# Minibinder variants against a HicB family nuclease of the RNase H fold

Target sequence: MTRTFTAIVHKKNDIYIAECPEIGTVSQGYTIEEAVANLQEATELYLEEFPTQQSFRPILTTFEIAVHA

Starting binder sequence: SSLIVRFLFIEILKFIKKHKLEKSLQMLLELFPRIPELSDQEIVNEMEKIVEFVEKEAKEKHGKNDEEVKKDFRSLEADKKEARIVVDANN

The two are predicted to dock like this:
């Protein structure tokens, strides 16, 4: 049985930052795949010490703004 | 708490668990419930104390010449310094 969590990934310079908004864990890597794998490990270790029963199904959406050049 | 502070907390936890530092884990577990009441400055102050204790316990448990522990601790020390720089710049 598995639990599903969100990974939000940002590129900062030459590194990817991944964070899990449900838990607040963060990690980094030189590729998206590495950053997400590191986030999974960090989140597993975190939940071993700080377990939660909360279940979230966040809805991810976008919106646009007008910007003037 | 800021991204850099959360990152340092996780890196401390990873080091503690990888190197099986039970006393350091207890210190981190005692800090955790206090975090919502603390500023980023106060959290980094507490984490710096924990990193000092982590080095001492790691040397006591694994010996002063364990190369993997020494390598991992250099990375943790760099993360601590970066967190202090960022938090101080934001104060």
């Amino acid at each position: 049985m598995t639990r599903t969590f969100t990974a939000i990934v940002h590129k900062k310079n030459d590194i990817y930052i991944a964070e899990c908004p449900e838990i607040g864990t963060v990690s980094q890597g030189y590729t998206i795949e590495e950053a997400v794998a590191n986030l999974q490990e960090a989140t597993e270790l975190y939940l071993e010490e700080f377990p939660t029963q909360q279940s979230f199904r966040p809805i991810l959406t976008t919106f646009e703004i007008a910007v003037h050049a | 708490s800021s991204l850099i502070v959360r990152f340092l907390f996780i890196e401390i936890l990873k080091f503690i668990k990888k190197h099986k530092l039970e006393k350091s884990l207890q210190m981190l577990l005692e800090l955790f419930p206090r975090i919502p009441e603390l500023s980023d400055q106060e959290i980094v102050n507490e984490m710096e104390k924990i990193v000092e204790f982590v080095e001492k316990e790691a040397k006591e448990k694994h010996g002063k010449n364990d190369e993997e522990v020494k390598k991992d601790f250099r990375s943790l020390e760099a993360d601590k310094k970066e967190a202090r720089i960022v938090v101080d710049a934001n104060n």

All structures and binding changes described here are computed predictions, not measurements.

## p.Phe9Ile/p.Leu29Tyr

Binder residues Phe9, in helix 1, and Leu29, in helix 2, both rested against target Phe50. Replacing them with isoleucine and tyrosine was predicted to weaken binding, so the starting design remained the parent sequence. The variant could not be placed reliably on the target; the mutations may have spoiled the fit around Phe50.

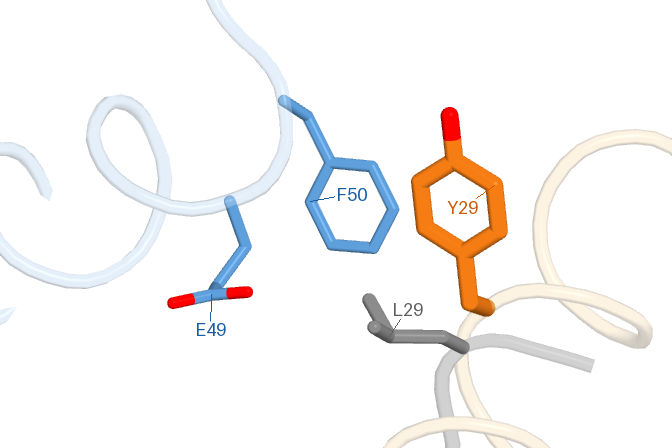
Binder mutation p.Leu29Tyr is shown near target Glu49 and Phe50, with the old side chain gray, the new one orange and target residues blue. Throughout, dashed lines are the polar contacts of just the one model drawn; the description keeps to bonds found in a majority of the models.

## p.Leu13Tyr/p.Lys17Met/p.Leu29Val

In the parent sequence, Leu13 touched target Tyr46 and Leu29 touched Phe50, while Lys17 lay against target Leu45 and formed salt bridges with Glu48 and Glu49. Predicted binding was greatly reduced when all three changed. No dependable complex emerged, but uncharged methionine cannot form those salt bridges, a plausible part of the cost.

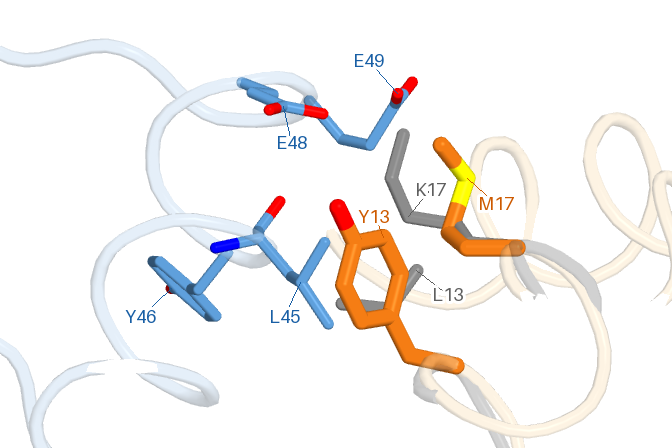
Mutations p.Leu13Tyr/p.Lys17Met are overlaid on the parent pose beside target Leu45, Tyr46, Glu48 and Glu49.

## p.Arg6Glu/p.Lys17Arg

Binder Arg6, in helix 1, formed a salt bridge with target Glu19, hydrogen-bonded to the Gly24 backbone and touched Val26. Reversing its charge, while exchanging the salt-bridging Lys17 for arginine, was predicted to be strongly deleterious. The binding geometry was uncertain. Since position 17 stayed positive, repulsion between the new glutamate and target Glu19 is a reasonable suspect, though neither mutation was tested alone.

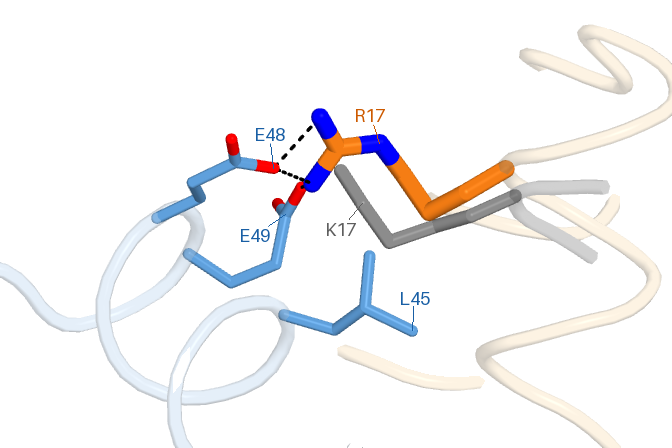
Mutation p.Lys17Arg is shown with target Leu45, Glu48 and Glu49.

## p.Arg6His/p.Leu25Tyr/p.Phe32Glu

This variant altered Arg6, the partner of target Glu19, and two helix 2 residues: Leu25, which touched target Glu49, and Phe32, which touched Tyr46 and Phe50. The combination was predicted to be roughly neutral and was not carried forward.

His6 kept only the hydrogen bond to the target Gly24 backbone, and binder Lys17 lost its bridge to Glu48. However, Tyr25 and Glu32 gained hydrogen bonds to target Glu49 and Tyr46, respectively, and helix 1 added packing against Ser27 and Tyr46. Gains and losses may have cancelled.

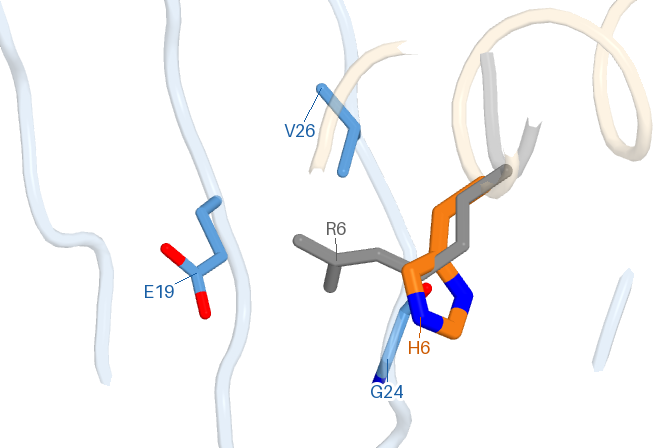
Mutation p.Arg6His is shown with target Glu19, Gly24 and Val26.

## p.Arg6Glu/p.Lys14Arg/p.Lys17Ala

Arg6 and Lys17 supplied the binder's salt bridges, whereas Lys14, on the same helix, only grazed target Glu41 and Leu45. This variant was expected to be a much weaker binder. It had no trustworthy pose, but losing both positive charges that faced target glutamates offers a likely explanation.

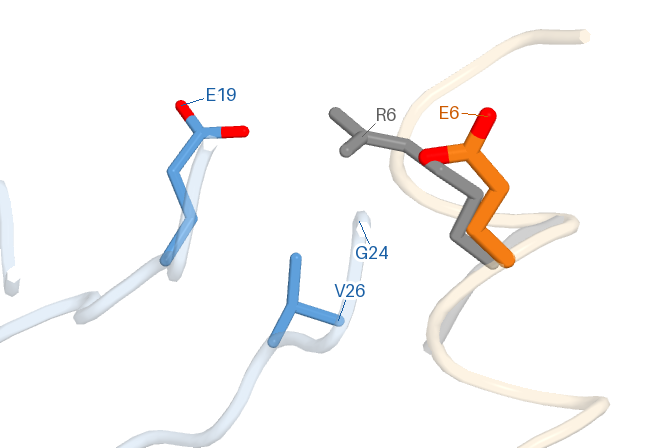
Mutation p.Arg6Glu is overlaid on the parent pose near target Glu19, Gly24 and Val26.

## p.Lys17Tyr

Here tyrosine alone replaced the binder lysine that lay along target Leu45 and paired with Glu48 and Glu49. The mutation was predicted to diminish binding sharply. Although the new contacts could not be assigned, this isolated change suggests that a bulky, neutral ring is a poor substitute for a flexible, positive side chain beside two carboxylates.

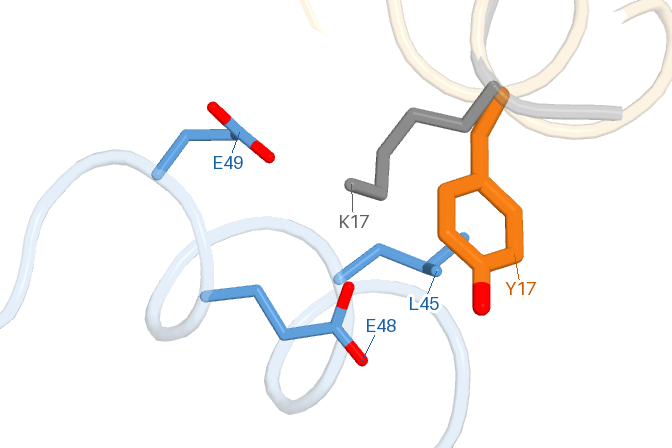
Mutation p.Lys17Tyr is overlaid on the parent pose beside target Leu45, Glu48 and Glu49.

## p.Leu3Glu/p.Leu13Lys/p.Lys14Leu

Along binder helix 1, Leu3 contacted target Val26, Leu13 contacted Tyr46, and Lys14 skimmed Glu41 and Leu45. With all three mutated, predicted binding was severely reduced. No reliable arrangement was obtained. Placing charges at two hydrophobic contacts probably contributed, because burying a charge strips away its favorable interactions with water.

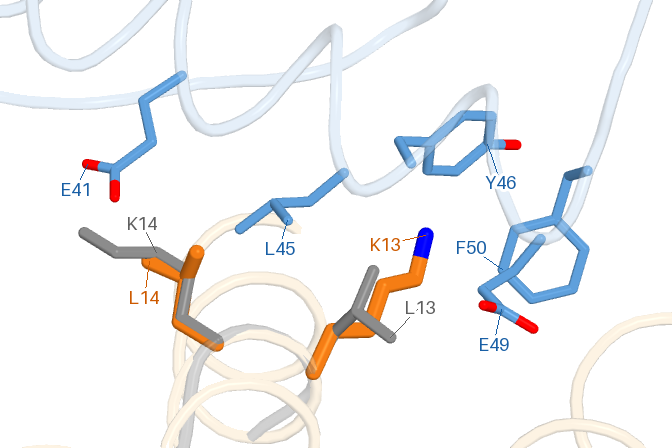
Mutations p.Leu13Lys/p.Lys14Leu are overlaid on the parent pose with target Glu41, Leu45, Tyr46, Glu49 and Phe50.

## p.Phe9Trp/p.Leu13Ile/p.Leu29Trp

Tryptophans replaced binder Phe9 and Leu29, both neighbors of target Phe50, and isoleucine replaced Leu13 beside target Tyr46. Together they were predicted to weaken binding greatly. The pose was unresolved; two large indole rings may have crowded Phe50, and isoleucine's branch near the backbone may have fitted poorly.

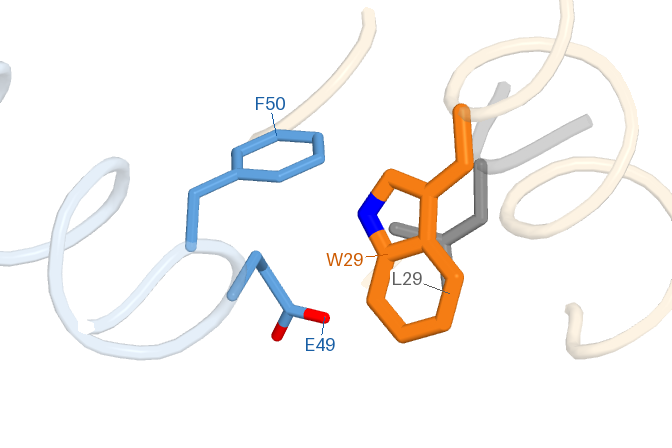
Mutation p.Leu29Trp is shown with target Glu49 and Phe50.

## p.Leu25Ala/p.Leu29Lys/p.Val44Leu

Binder Leu25 leaned on target Glu49 and Leu29 on Phe50, while Val44, in helix 3, had no consistent target contact. This set of mutations was predicted to boost binding, and the variant became the parent sequence.

Lys29 lay against both Glu49 and Phe50, Ala25 hardly reached Glu49, and Leu44 still made no lasting contact. Binder Phe7 also gained contacts with target Ile17 and Ser27, and Phe9 with Tyr46. Lysine plausibly suits this site by offering a hydrocarbon stem to the ring and a positive tip to the acid, although its contribution was not isolated.

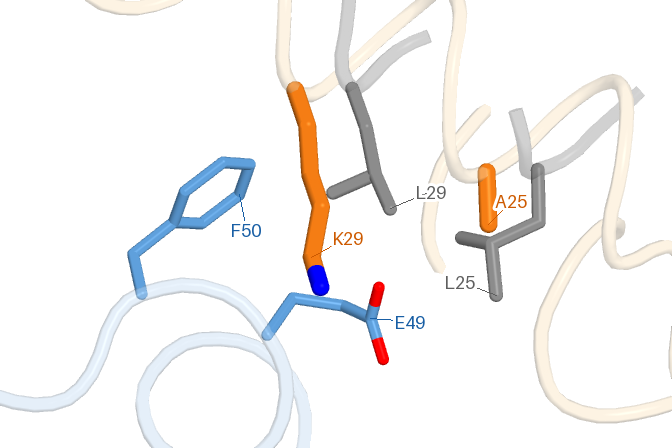
Mutations p.Leu25Ala/p.Leu29Lys are shown with target Glu49 and Phe50.

## p.Phe32His

Binder Phe32 sat against the rings of target Tyr46 and Phe50. With histidine there, predicted binding was improved, and the mutation joined the parent sequence. His32 preserved both contacts and added a hydrogen bond to Tyr46, although binder Lys17 lost its packing against Glu49. A compact polar ring appears well suited to tyrosine, which presents both an aromatic face and a hydroxyl.

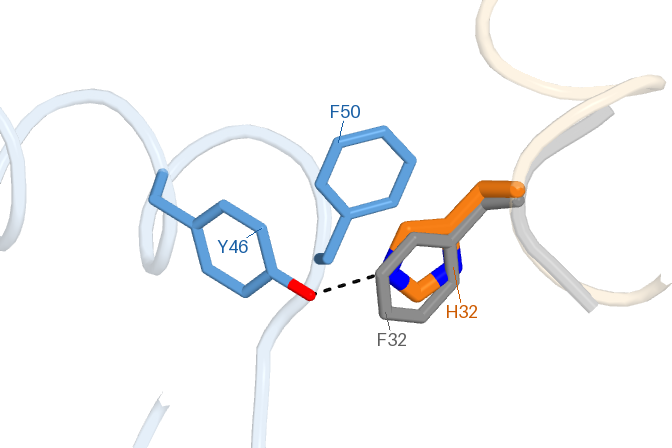
Mutation p.Phe32His is shown with target Tyr46 and Phe50.

## p.Phe9Ile

In the updated parent sequence, Phe9 touched target Tyr46 and Phe50. Isoleucine, now introduced alone, was predicted to be deleterious. Ile9 made no persistent target contact, though binder Leu13 picked up Leu45. The shorter side chain apparently could not span the distance to the aromatic pair.

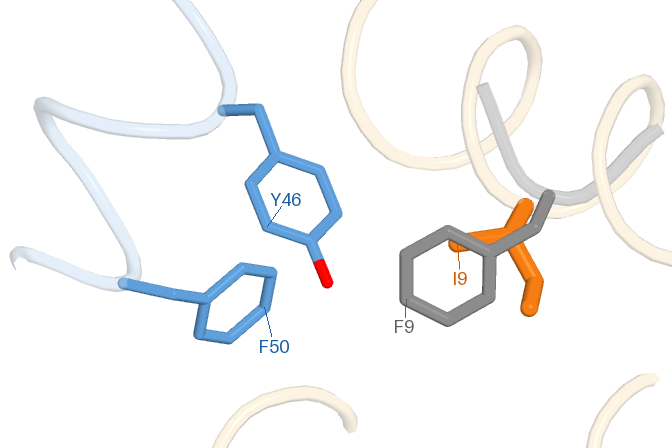
Mutation p.Phe9Ile is shown with target Tyr46 and Phe50.

## p.Lys17Asn/p.Lys29Asn

Both binder lysines formed salt bridges in the parent sequence: Lys17 with target Glu48 and Glu49, and Lys29 with Glu49 while also touching Phe50. The double asparagine variant was expected to be a far weaker binder. Asn17 touched Leu45 and Asn29 hydrogen-bonded to Glu49, but the bridges were gone. Short, neutral amides seem unable to replace positive charges at this acidic patch.

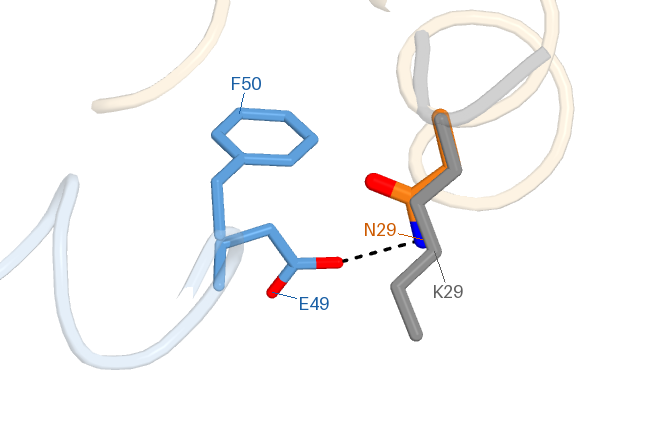
Mutation p.Lys29Asn is shown with target Glu49 and Phe50.

## p.Phe7Trp/p.Lys14Ala

Binder Phe7, in helix 1, covered Val26, Ser27 and Gln28 on a target strand, while Lys14 merely brushed Leu45. Mutating the pair was predicted to diminish binding. Trp7 retained only Val26, and Ala14 remained marginal. New contacts from binder Ile10 to target Ala42 and Tyr46 apparently did not compensate for what may have been a poorer fit of the larger ring.

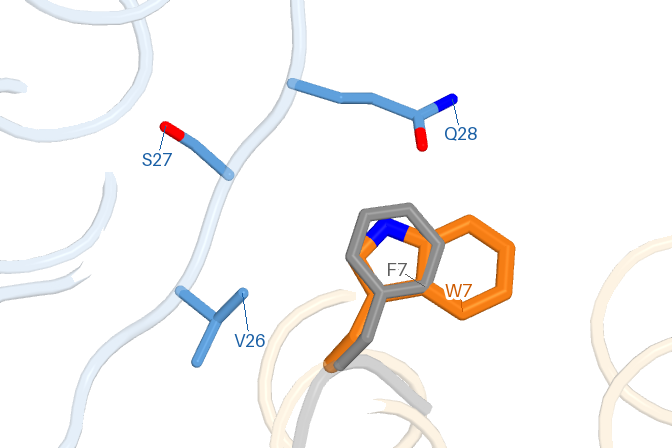
Mutation p.Phe7Trp is shown with target Val26, Ser27 and Gln28.

## p.Phe7Gln

The same phenylalanine, spanning target Val26 to Gln28, was next changed to glutamine. Predicted binding was reduced. Gln7 touched Val26 and hydrogen-bonded to Gln28, but lost Ser27. Broad coverage by a flat ring seems more valuable here than one hydrogen bond.

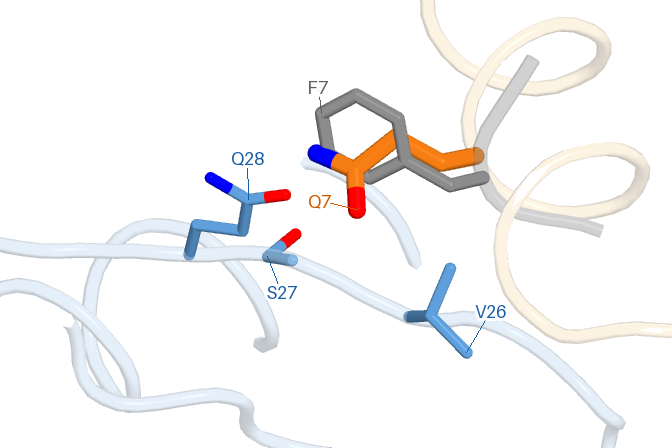
Mutation p.Phe7Gln is shown with target Val26, Ser27 and Gln28.

## p.Ile10Asn/p.Lys29Phe

Binder Ile10, in helix 1, rested on target Thr25, and Lys29 engaged Glu49 and Phe50. Their replacement was predicted to weaken binding. Asn10 kept the Thr25 contact and added a hydrogen bond to the target Val26 backbone, while Phe29 touched only Phe50. The lost salt bridge may explain the result, though burying a polar amide could also have been costly.

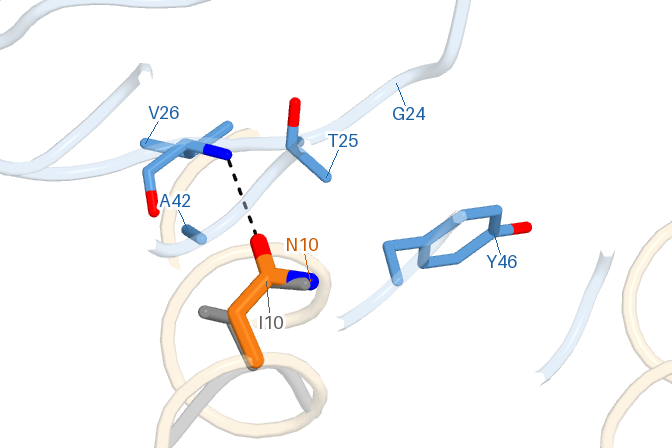
Mutation p.Ile10Asn is shown with target Gly24, Thr25, Val26, Ala42 and Tyr46.

## p.His32Tyr

Binder His32 touched target Tyr46 and Phe50 and hydrogen-bonded to the former. The tyrosine variant was expected to be a weaker binder, so histidine stayed. Tyr32 made the same set of contacts, which therefore do not explain the difference.

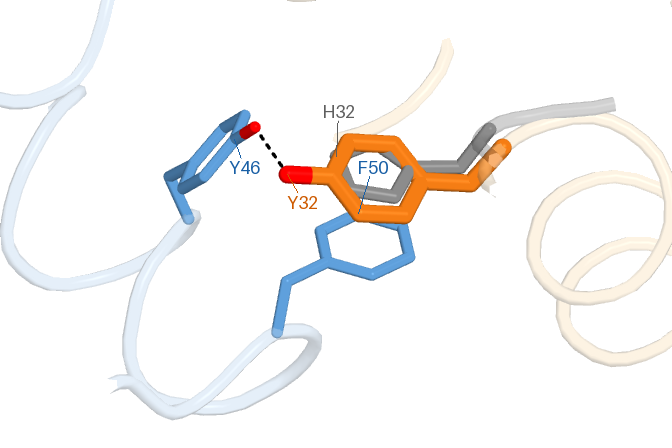
Mutation p.His32Tyr is shown with target Tyr46 and Phe50.

## p.Ala25Leu/p.Leu44Val

Binder Ala25 scarcely reached target Glu49, and Leu44 had no stable target contact. Returning both to their starting residues was predicted to strengthen binding, giving a new parent sequence that retained Lys29 and His32.

Leu25 and Lys17 both regained packing against Glu49, while binder Leu13 lost it. Leucine's longer reach may have helped, though an indirect effect of Val44 cannot be excluded. The result also suggests that Lys29 drove the earlier gain of the triple mutation.

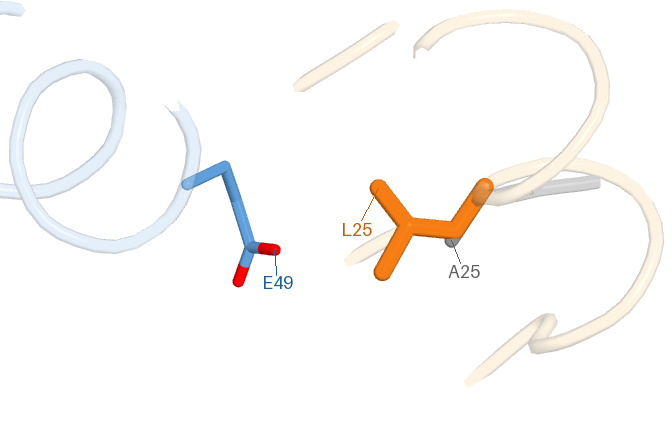
Mutation p.Ala25Leu is shown with target Glu49.

## p.Leu13Ala

Binder Leu13 nestled against target Tyr46. Trimming it to alanine was predicted to be highly deleterious. Ala13 lost Tyr46 and only grazed Leu45, which binder Lys14 now contacted. A lone methyl group probably left a gap in the hydrophobic center of the interface.

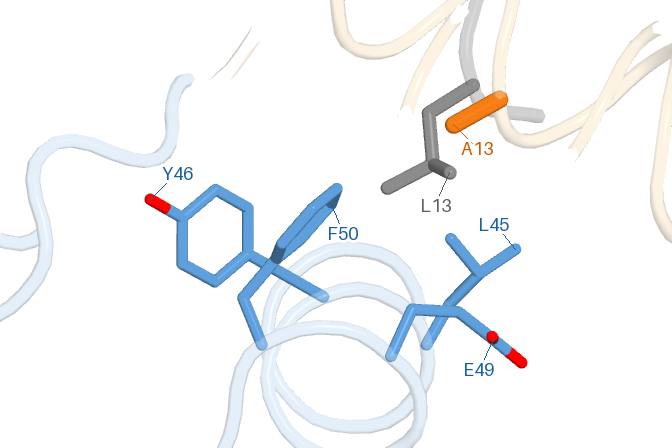
Mutation p.Leu13Ala is shown with target Leu45, Tyr46, Glu49 and Phe50.

## The final design: p.Leu29Lys/p.Phe32His

The best design overall differed from the start at two positions and was expected to be a much stronger binder, with a confidently modelled interface.

Final binder sequence: SSLIVRFLFIEILKFIKKHKLEKSLQMLKELHPRIPELSDQEIVNEMEKIVEFVEKEAKEKHGKNDEEVKKDFRSLEADKKEARIVVDANN

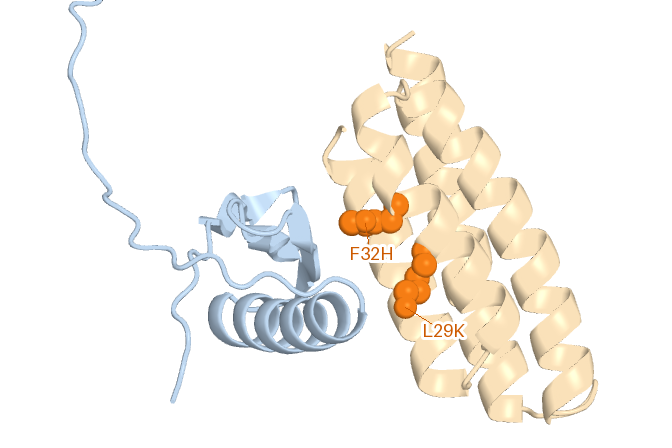
The final complex is shown with the target pale blue, the binder pale orange and the side chains of p.Leu29Lys/p.Phe32His as orange spheres.

## What the predictions favor

At the target's acidic Glu48 and Glu49, the predictions favor long, positive side chains, namely binder Lys17 and Lys29, with Leu25 alongside. Around target Tyr46 and Phe50, they favor an aromatic Phe9, a space-filling Leu13 and a small hydrogen-bonding ring, His32. Along the target strands, the preferred design places hydrophobic Leu3, Phe7 and Ile10 over the stretch from Thr25 to Gln28 and pairs Arg6 with Glu19, although histidine at position 6 was tolerated in one combination.

Single mutations argue against shrinking binder Phe9 or Leu13, putting glutamine at 7, or putting tyrosine at 17 or 32. Combined mutations argue, less directly, against glutamate at 3 or 6, lysine at 13, neutralizing Lys17 and Lys29, and tryptophan at 7, 9 or 29. An added hydrogen bond was predicted to be beneficial where the residue kept its packing, but was no reliable substitute for a salt bridge or a well-fitted ring.